Our target is ribonuclease M5 from Aquificota, a TOPRIM-domain endonuclease involved in the maturation of 5S ribosomal RNA. The site spans helices, strands and loops, with acidic and basic patches alongside a pair of strand tyrosines.

Here is the target sequence: MELSSLKEWLQKLKESSQKEGVYTLVEGKRDLNKLKELGVKNIYPIKGKRFYDILEDLENAHLVIILTDLDKQGEKMYKKLSFILEREGVPVEGRFREKLKEIGIKHIEDIPVRSEDVSKENNTLS

And here is the starting binder, an antibody Fv: VH: QVQLVQSGGGVVQPGRSLKLSCLASGYNFGLFWMNWVKQRPGRGLEWIGRIRPNNGATHYNQDFKDRFTISRDKSKNTLYLQMNSLRPEDTAVYYCAREHLGELEDWGQGTLVTVSS VL: DIQMTQSPSTLSASVGDRVTITCKASENDDSEVSWYQQKPGKAPKLLIYGTDILHTGVPSRFSGSGSGTDFTLTISSLQPDDFATYYCGQKHSGRWTFGQGTKVEVK

Predicted starting complex, target first:
């Protein structure tokens, strides 16, 4: 997989997220709102949910992307969720998370927001 | 686009049976819990139960379990509600709804059932 | 079983008003709340899930808040399209419970 830039990362994530049965897990609602702002679909916030509830809500998933924060706590959560999901037969795609680690982004809510489309929308009648 | 198209309602006498249908399209029918919700005239929403079409697993509100049965036909992408021994208090609009990521995201248009003598 | 109680049952308001609807769960099991809008003759429509997350296409004048047993839906500036009945709901181990509804009508 070729994720050589943050733009390419976002483009690929958006494309994957629109496929039926592909879900992106984040820690909290701020992370969800950030990815939603970037155009990502089918996002699931896990904070405050029991693993049984997460598994039930995702029982129709055939691929899961996990974007917990890239600190020690988030890495432990990533590994635990990955183990549980794969034990239940749900593949986990880790390359999106690894790319953010390489770039040095620690918190999903801190992903730089850029929208060329928003700027052009504001100029539609100029 | 997810669509849920309902049918099978009507006017029936107390003690009779009726089977409601909900035709699903625009998604993989087998992969999502499908719910039935009752709404009496001028009243709120009351959950009846749900089924997972791939394996037929069900959960029921106990108030309905003795007279109402949820089923499906995967080959027809159709959800069913079998209602037996109908009573005047079963007069309601009945909705089917698809559960997505733990939420009742997509709803059918509703089917009116009137039970009167 | 957990019961959901909404208040008020009916609310008269004018366009431009700030509207607040409350929903109270009989027990705290750490569940989130969803909010639905229903217009006469139409199916319910999901507005808010996860207590405070707007569903796709829902205007930003809608907001949700709360925790534990007490939840609110707020419309910051009521519009003509917002006259409707609103329901809260929770799912508990795969089983849905709804509030009795709040009708928002023209003053």
């Amino acid at each position: 997989m070729e994720l050589s830039s943050l733009k390419e990362w976002l483009q690929k994530l958006k494309e994957s997220s629109q496929k039926e049965g592909v879900y992106t897990l984040v820690e909290g609602k701020r992370d969800l709102n950030k990815l939603k702002e970037l155009g990502v679909k089918n996002i699931y916030p896990i904070k405050g949910k029991r693993f049984y509830d997460i598994l039930e809500d995702l029982e129709n998933a055939h691929l899961v992307i996990i974007l917990t924060d890239l600190d020690k706590q988030g890495e432990k959560m990533y590994k635990k969720l990955s183990f549980i999901l794969e034990r239940e037969g749900v593949p986990v795609e880790g390359r999106f998370r690894e790319k953010l680690k390489e770039i040095g982004i620690k918190h999903i809510e801190d992903i730089p927001v850029r929208s060329e489309d928003v700027s052009k929308e504001n100029n539609t009648l100029s | 686009q997810v669509q849920l198209v309902q049918s099978g309602g009507g006017v029936v006498q107390p003690g009779r049976s009726l089977k409601l249908s909900c035709l699903a399209s625009g998604y993989n029918f087998g992969l999502f819990w499908m719910n039935w919700v009752k709404q009496r005239p001028g009243r709120g929403l009351e959950w009846i139960g749900r089924i997972r079409p791939n394996n037929g697993a069900t959960h029921y509100n106990q108030d309905f379990k003795d007279r109402f049965t949820i089923s499906r036909d995967k080959s027809k992408n159709t959800l069913y509600l079998q209602m037996n021994s109908l009573r005047p208090e079963d007069t309601a609009v009945y909705y089917c709804a698809r559960e997505h990521l733990g939420e009742l995201e997509d709803w059918g248009q509703g089917t009116l059932v009137t039970v009167s003598s | 079983d957990i019961q959901m109680t909404q208040s008020p049952s009916t609310l008269s308001a004018s366009v431009g008003d700030r509207v607040t609807i409350t929903c109270k769960a009989s027990e705290n099991d750490d569940s989130e709340v969803s909010w639905y809008q229903q217009k006469p003759g139409k199916a319910p429509k999901l507005l808010i899930y996860g207590t405070d997350i707007l569903h796709t296409g829902v205007p930003s004048r809608f907001s949700g808040s709360g925790s534990g047993t007490d939840f609110t839906l707020t419309i910051s500036s009521l519009q003509p399209d917002d006259f409707a009945t609103y329901y809260c709901g929770q799912k508990h181990s795969g089983r849905w419970t709804f509030g009795q509804g709040t009708k928002v009508e023209v003053k």

Residues are numbered sequentially along each chain, with no antibody numbering scheme. Every structure and outcome here comes from computational prediction, and none from an assay.

At the outset, the heavy chain meets target Glu20, Tyr23, Asn42, Tyr44 and the acidic stretch from Glu56 to Asn60. The light chain reaches target Lys29, Leu32, Lys36 and Asp57. Each mutant is built on the best design so far, the parent, and compared with it.

We begin with heavy-chain Tyr27→Lys and light-chain Glu32→Tyr. The old tyrosine only grazes target Glu20, while the glutamate forms a salt bridge with target Lys29. The pair is predicted to be strongly deleterious. No reliable arrangement of the complex emerges, so we have no new contacts to read. Losing the salt bridge may matter, but we cannot separate the two replacements.

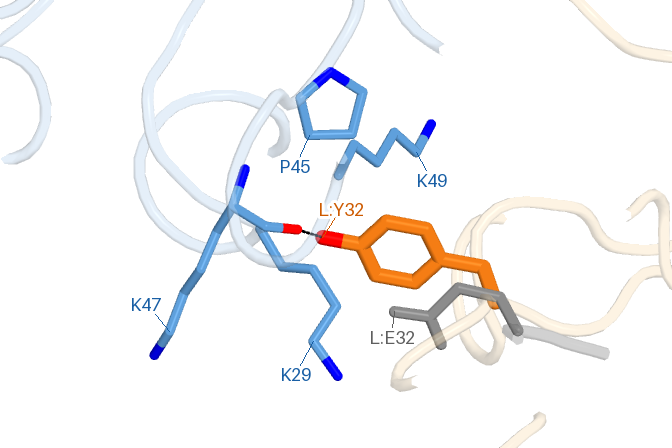
Light-chain Glu32→Tyr, with the old side chain in gray, the new one in orange, and target Lys29, Pro45, Lys47 and Lys49 in blue. Throughout, dashed lines are the polar contacts of just the one model drawn; a bond that most other predictions lack is treated as absent in the text.

Next is heavy-chain Asn28→Thr in CDR-H1, where the asparagine makes a backbone hydrogen bond to target Glu20. This is predicted to be strongly beneficial, and the mutant becomes the parent. Threonine keeps that bond and adds one from its side chain, so a well-placed hydroxyl is the likely explanation. Elsewhere, light-chain Glu32 gains a salt bridge with target Lys49, and heavy-chain Leu31 stops resting against target Asn60.

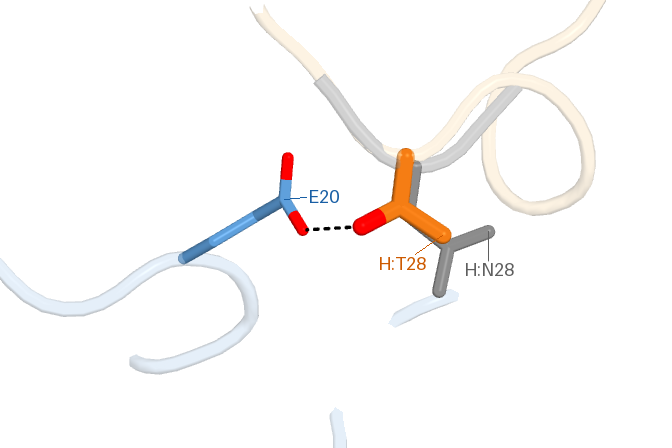
Heavy-chain Asn28→Thr beside target Glu20.

In CDR-L3, light-chain Ser93→Asp changes a residue with no consistent target contact. The replacement is predicted to be neutral, and the parent stays. The aspartate forms a salt bridge with target Arg50 but also lies near target Asp53, so attraction and repulsion may cancel.

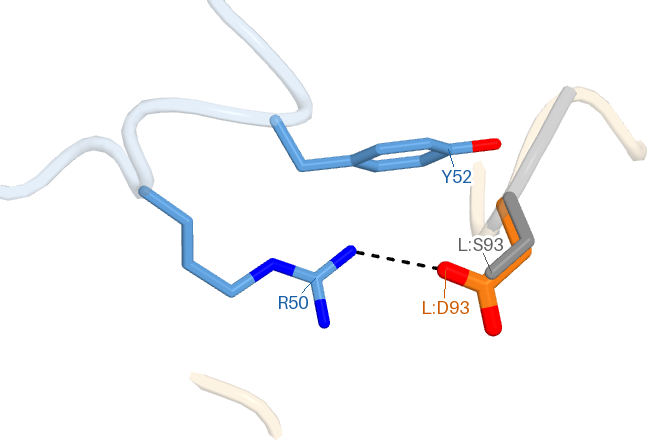
Light-chain Ser93→Asp with target Arg50 and Tyr52.

Heavy-chain Gly30→Thr adds a side chain in CDR-H1, where the glycine has no lasting contact with the target. The prediction is neutral, so glycine remains. Threonine merely brushes target Asn60, probably too lightly to matter, and added packing between heavy-chain His100 and target Tyr23 brings no net gain.

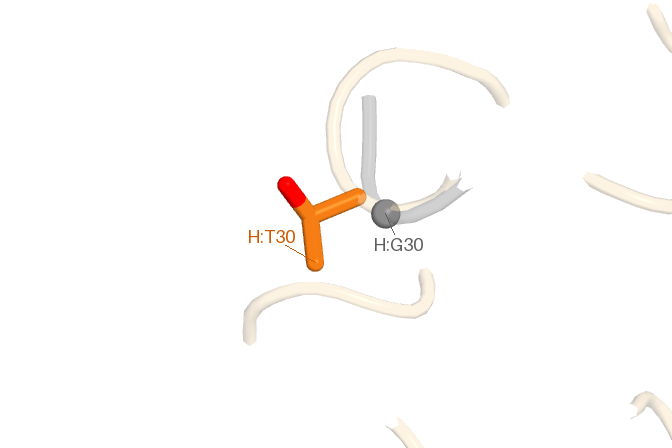
Heavy-chain Gly30→Thr, with no target residue near enough to draw.

Now consider heavy-chain Arg52→Tyr in CDR-H2. The arginine lies against target Glu59 and Asn60 and forms a salt bridge with the glutamate. Tyrosine is predicted to be strongly deleterious and is dropped. It retains only the packing against Glu59, suggesting that a rigid ring fits this polar spot poorly. Heavy-chain Leu31 regains its packing against target Asn60, while light-chain Glu32 loses its bridge to target Lys49.

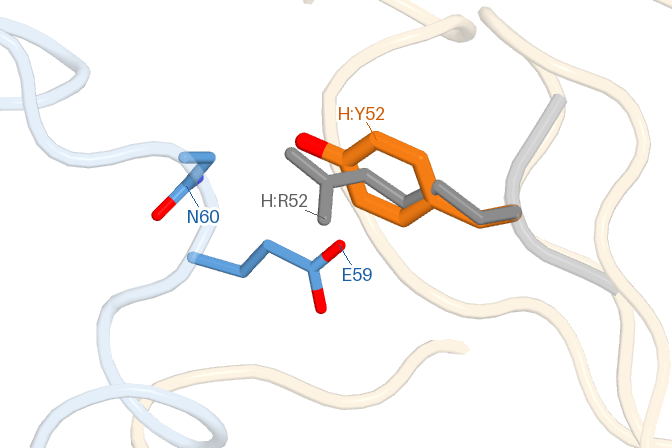
Heavy-chain Arg52→Tyr next to target Glu59 and Asn60.

Another mutant combines heavy-chain Thr28→Arg with light-chain Ile53→Gly. The threonine hydrogen bonds to target Glu20, and the isoleucine, in CDR-L2, nestles against target Lys29 and Leu32. Together they are predicted to be strongly deleterious, and the parent stands. The modelled complex is too uncertain to interpret. Removing the hydroxyl, the hydrophobic side chain, or both could be responsible.

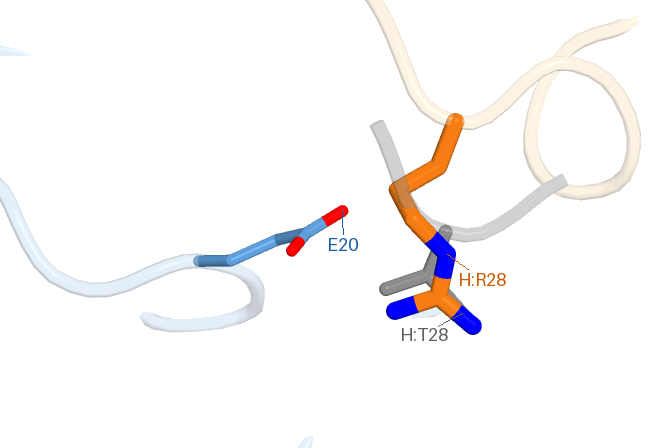
Heavy-chain Thr28→Arg near target Glu20.

What about heavy-chain Arg52→Asn with light-chain Ser93→Asp? The arginine has its salt bridge to target Glu59 and its contact with Asn60, while the serine has no regular partner. This mutant is predicted to be strongly beneficial, and both replacements carry forward.

Heavy-chain Asn52 hydrogen bonds to target Glu59 and Asn60, and light-chain Asp93 again pairs with target Arg50 near Asp53. Heavy-chain Gly30 gains a backbone hydrogen bond to target Asn60, while heavy-chain Leu31 trades its own for packing against target Asn60 and His62. The bridge from light-chain Glu32 to target Lys49 disappears. Since the aspartate alone is neutral on the same parent, the gain appears to need the asparagine, whose compact amide may let the neighbouring loop settle against the target.

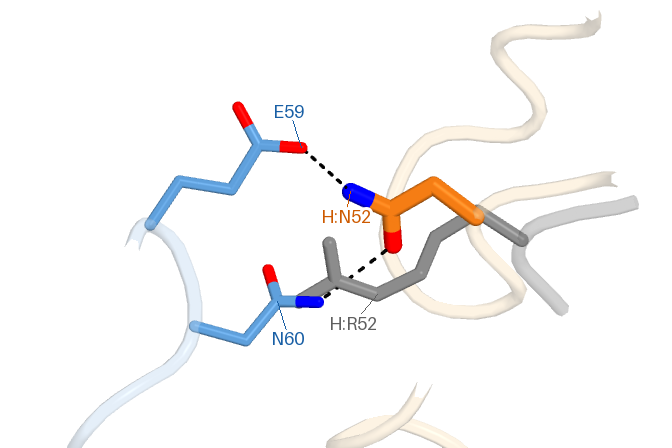
Heavy-chain Arg52→Asn with target Glu59 and Asn60.

Light-chain Glu32→Asp shortens a CDR-L1 residue that now only skims target Lys47 and Gly48. It is predicted to be neutral and is not kept. The aspartate skims those residues and target Lys49, so we seem to be exchanging one marginal contact for another. Light-chain Leu54 loses its backbone hydrogen bond to target Lys36 at no evident cost.

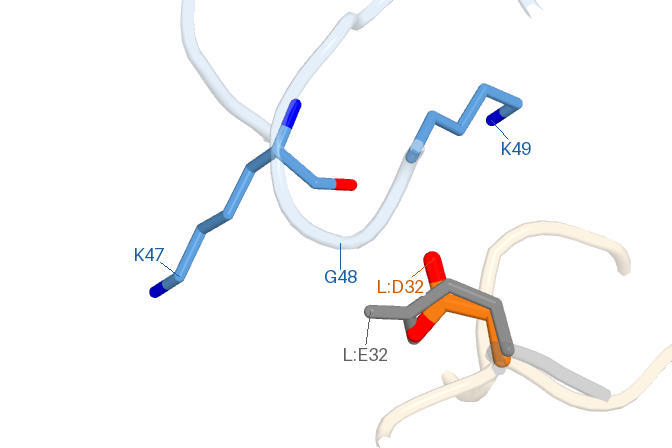
Light-chain Glu32→Asp alongside target Lys47, Gly48 and Lys49.

Now take heavy-chain Thr28→Arg with light-chain Lys91→Arg. In the parent, the threonine hydrogen bonds to target Glu20, and the CDR-L3 lysine pairs with target Asp57. The predicted effect is strongly deleterious, so neither is retained. Heavy-chain Arg28 keeps the backbone bond and leans on Glu20, while light-chain Arg91 bridges target Glu56 and Asp57. Heavy-chain His100 shifts from target Asn42 to Tyr23, and heavy-chain Trp33 loses its hydrogen bond to the backbone of target Glu56. The lost hydrogen bonds, including the threonine hydroxyl's, may outweigh the added salt bridge, though neither replacement is tested alone.

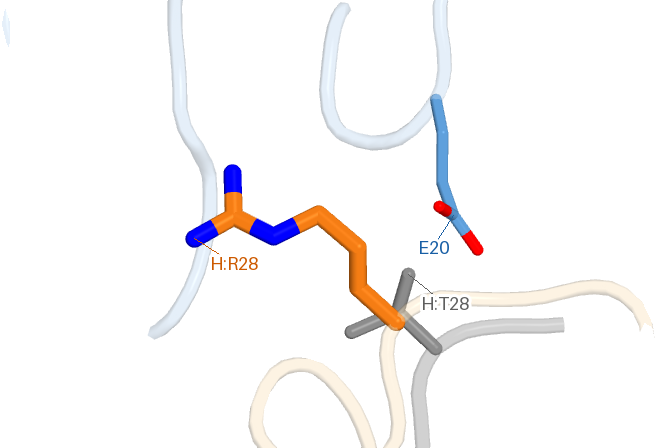
Heavy-chain Thr28→Arg shown with target Glu20.

Heavy-chain Asn52→Ser trims the residue that hydrogen bonds to target Glu59 and Asn60. Serine is predicted to be deleterious, and asparagine stays. The serine bonds only to Glu59, presumably because it cannot span both partners. Heavy-chain Asn54 picks up a bond to target Asn60 and heavy-chain Trp33 settles against target Glu59, apparently without making up the difference.

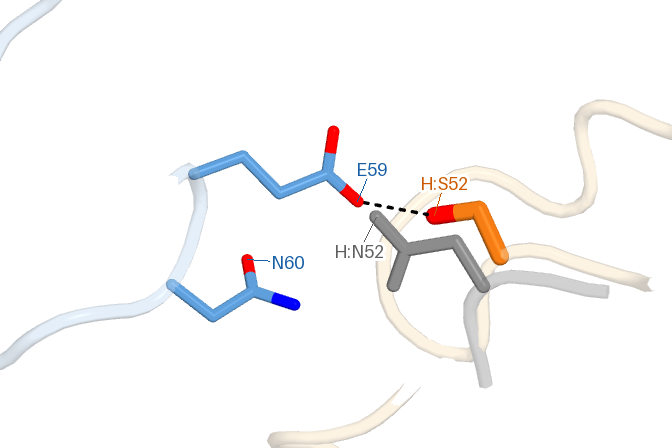
Heavy-chain Asn52→Ser beside target Glu59 and Asn60.

We turn to heavy-chain Ala57→Arg in CDR-H2 and light-chain Thr56→Glu in CDR-L2. The alanine makes no persistent contact, and the threonine just reaches target Lys36. This combination is predicted to be beneficial and becomes the parent. The arginine forms salt bridges with target Glu56 and Glu59. The new glutamate pairs with target Lys36, which loses its backbone hydrogen bond with light-chain Leu54. Both replacements complement the local charge, so either or both could account for the gain.

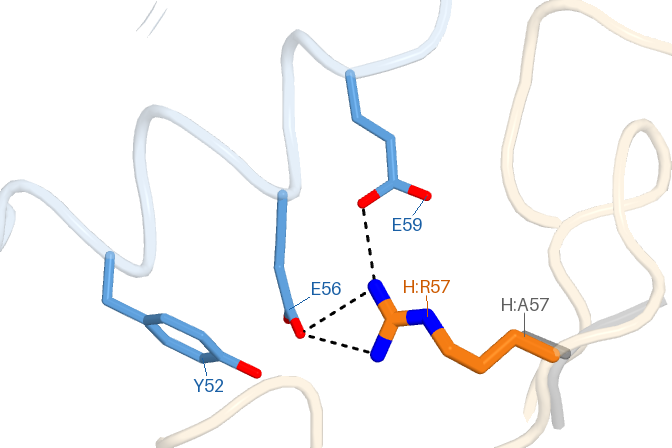
Heavy-chain Ala57→Arg with target Tyr52, Glu56 and Glu59.

Next come heavy-chain Gly30→Ala and light-chain Asp93→Glu. The glycine's backbone bonds to target Asn60, and the aspartate pairs with target Arg50 close to Asp53. The mutant is predicted to be neutral, leaving the parent unchanged. Both bonds survive, the like-charge encounter with Asp53 goes away, and heavy-chain Leu31 regains a backbone bond to target Asn60. The contacts don't explain why this brings no benefit.

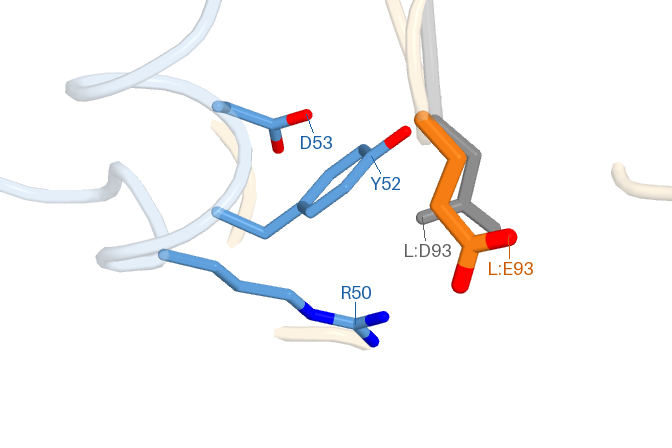
Light-chain Asp93→Glu near target Arg50, Tyr52 and Asp53.

Heavy-chain Trp33→Arg and His100→Met alter CDR-H1 and CDR-H3 together. The tryptophan hydrogen bonds to the backbone of target Glu56, and the histidine to target Asn42. Here the prediction is deleterious, and both are set aside. The arginine preserves the backbone bond and bridges target Glu56 and Asp57, while the methionine rests on target Tyr23 without bonding to Asn42. Heavy-chain Arg57 also loses its bridge to target Glu56. Perhaps the arginines compete for that carboxylate, or perhaps the histidine's bond is missed.

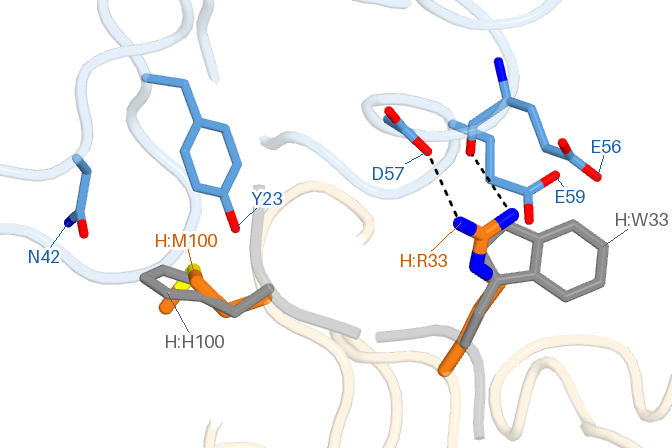
Heavy-chain Trp33→Arg and His100→Met among target Tyr23, Asn42, Glu56, Asp57 and Glu59.

Consider heavy-chain Arg57→His with heavy-chain Leu101→Tyr. The arginine bridges target Glu56 and Glu59, and the CDR-H3 leucine fits against target Tyr23, Asn42, Ile43 and Tyr44. These replacements are predicted to be strongly deleterious, so we keep the parent. The histidine finds no stable partner, and the new tyrosine meets only target Tyr23 and Tyr44. Lost charge pairing and a poorer fit are both plausible causes.

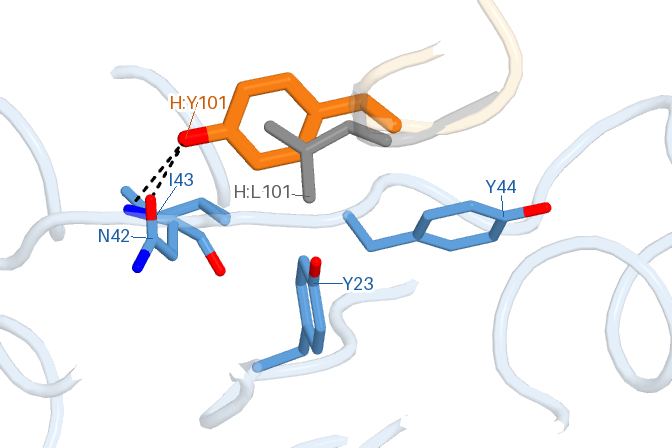
Heavy-chain Leu101→Tyr with target Tyr23, Asn42, Ile43 and Tyr44.

Light-chain Asp93→His removes the negative charge that pairs with target Arg50 and sits near target Asp53. The change is predicted to be neutral, and aspartate remains. Histidine makes only glancing contact with target Tyr52, Asp53 and Glu56. With serine, aspartate, glutamate and histidine all faring similarly in their respective comparisons, this position probably contributes little.

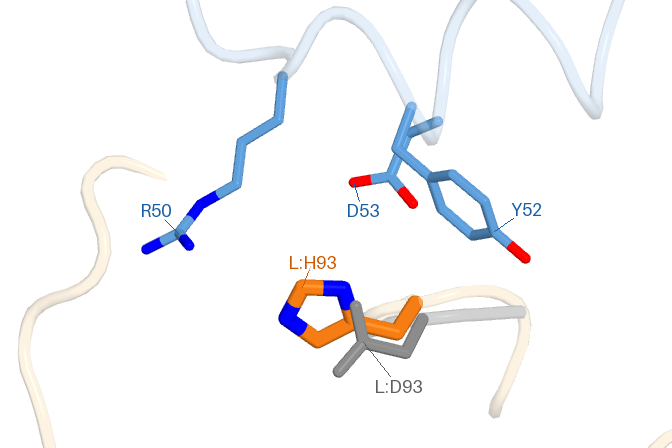
Light-chain Asp93→His beside target Arg50, Tyr52 and Asp53.

Back in CDR-H2, we have heavy-chain Asn52→His and Asn54→Asp. The first asparagine hydrogen bonds to target Glu59 and Asn60, and the second grazes Asn60. The pair is predicted to be deleterious and is not adopted. The aspartate gains a hydrogen bond to Asn60, but the histidine simply lies against both target residues. The cost may come from the missing amide bonds, or from adding negative charge near an acidic stretch.

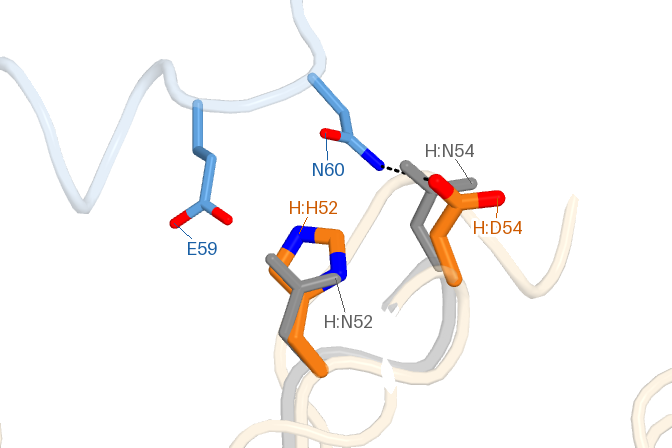
Heavy-chain Asn52→His and Asn54→Asp with target Glu59 and Asn60.

The best design overall therefore carries heavy-chain Asn28→Thr, Arg52→Asn and Ala57→Arg, with light-chain Thr56→Glu and Ser93→Asp. Relative to the start, this set is predicted to be strongly beneficial, and its interface is modelled with confidence.

Here is its sequence: VH: QVQLVQSGGGVVQPGRSLKLSCLASGYTFGLFWMNWVKQRPGRGLEWIGRINPNNGRTHYNQDFKDRFTISRDKSKNTLYLQMNSLRPEDTAVYYCAREHLGELEDWGQGTLVTVSS VL: DIQMTQSPSTLSASVGDRVTITCKASENDDSEVSWYQQKPGKAPKLLIYGTDILHEGVPSRFSGSGSGTDFTLTISSLQPDDFATYYCGQKHDGRWTFGQGTKVEVK

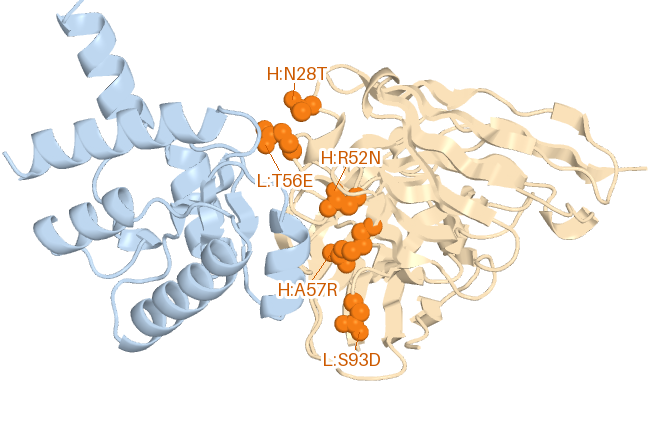
The whole final complex, with the target in pale blue, the binder in pale orange, and side chains that differ from the start as orange spheres.

So what does this target want from a binder? The predictions most clearly favor compact hydrogen-bonding side chains: threonine at heavy-chain 28 for target Glu20, and asparagine at heavy-chain 52 for target Glu59 and Asn60. They also favor complementary charges, tested as a pair: arginine at heavy-chain 57 facing target Glu56 and Glu59, and glutamate at light-chain 56 facing target Lys36.

On the evidence of double mutants only, they favor keeping the aliphatic heavy-chain Leu101 against target Tyr23 and Tyr44, and light-chain Ile53 against target Lys29 and Leu32. The same holds for the polar contacts of heavy-chain Trp33 and His100 and light-chain Lys91. Heavy-chain 30 and light-chain 93 tolerate the alternatives tried, and light-chain 32 accepts either acidic residue.

The predictions argue against tyrosine or serine at heavy-chain 52 and, less directly, against histidine there or arginine at heavy-chain 28. They also caution against collecting salt bridges for their own sake, since both mutants that add them while giving up existing hydrogen bonds from side chains are predicted to bind less well.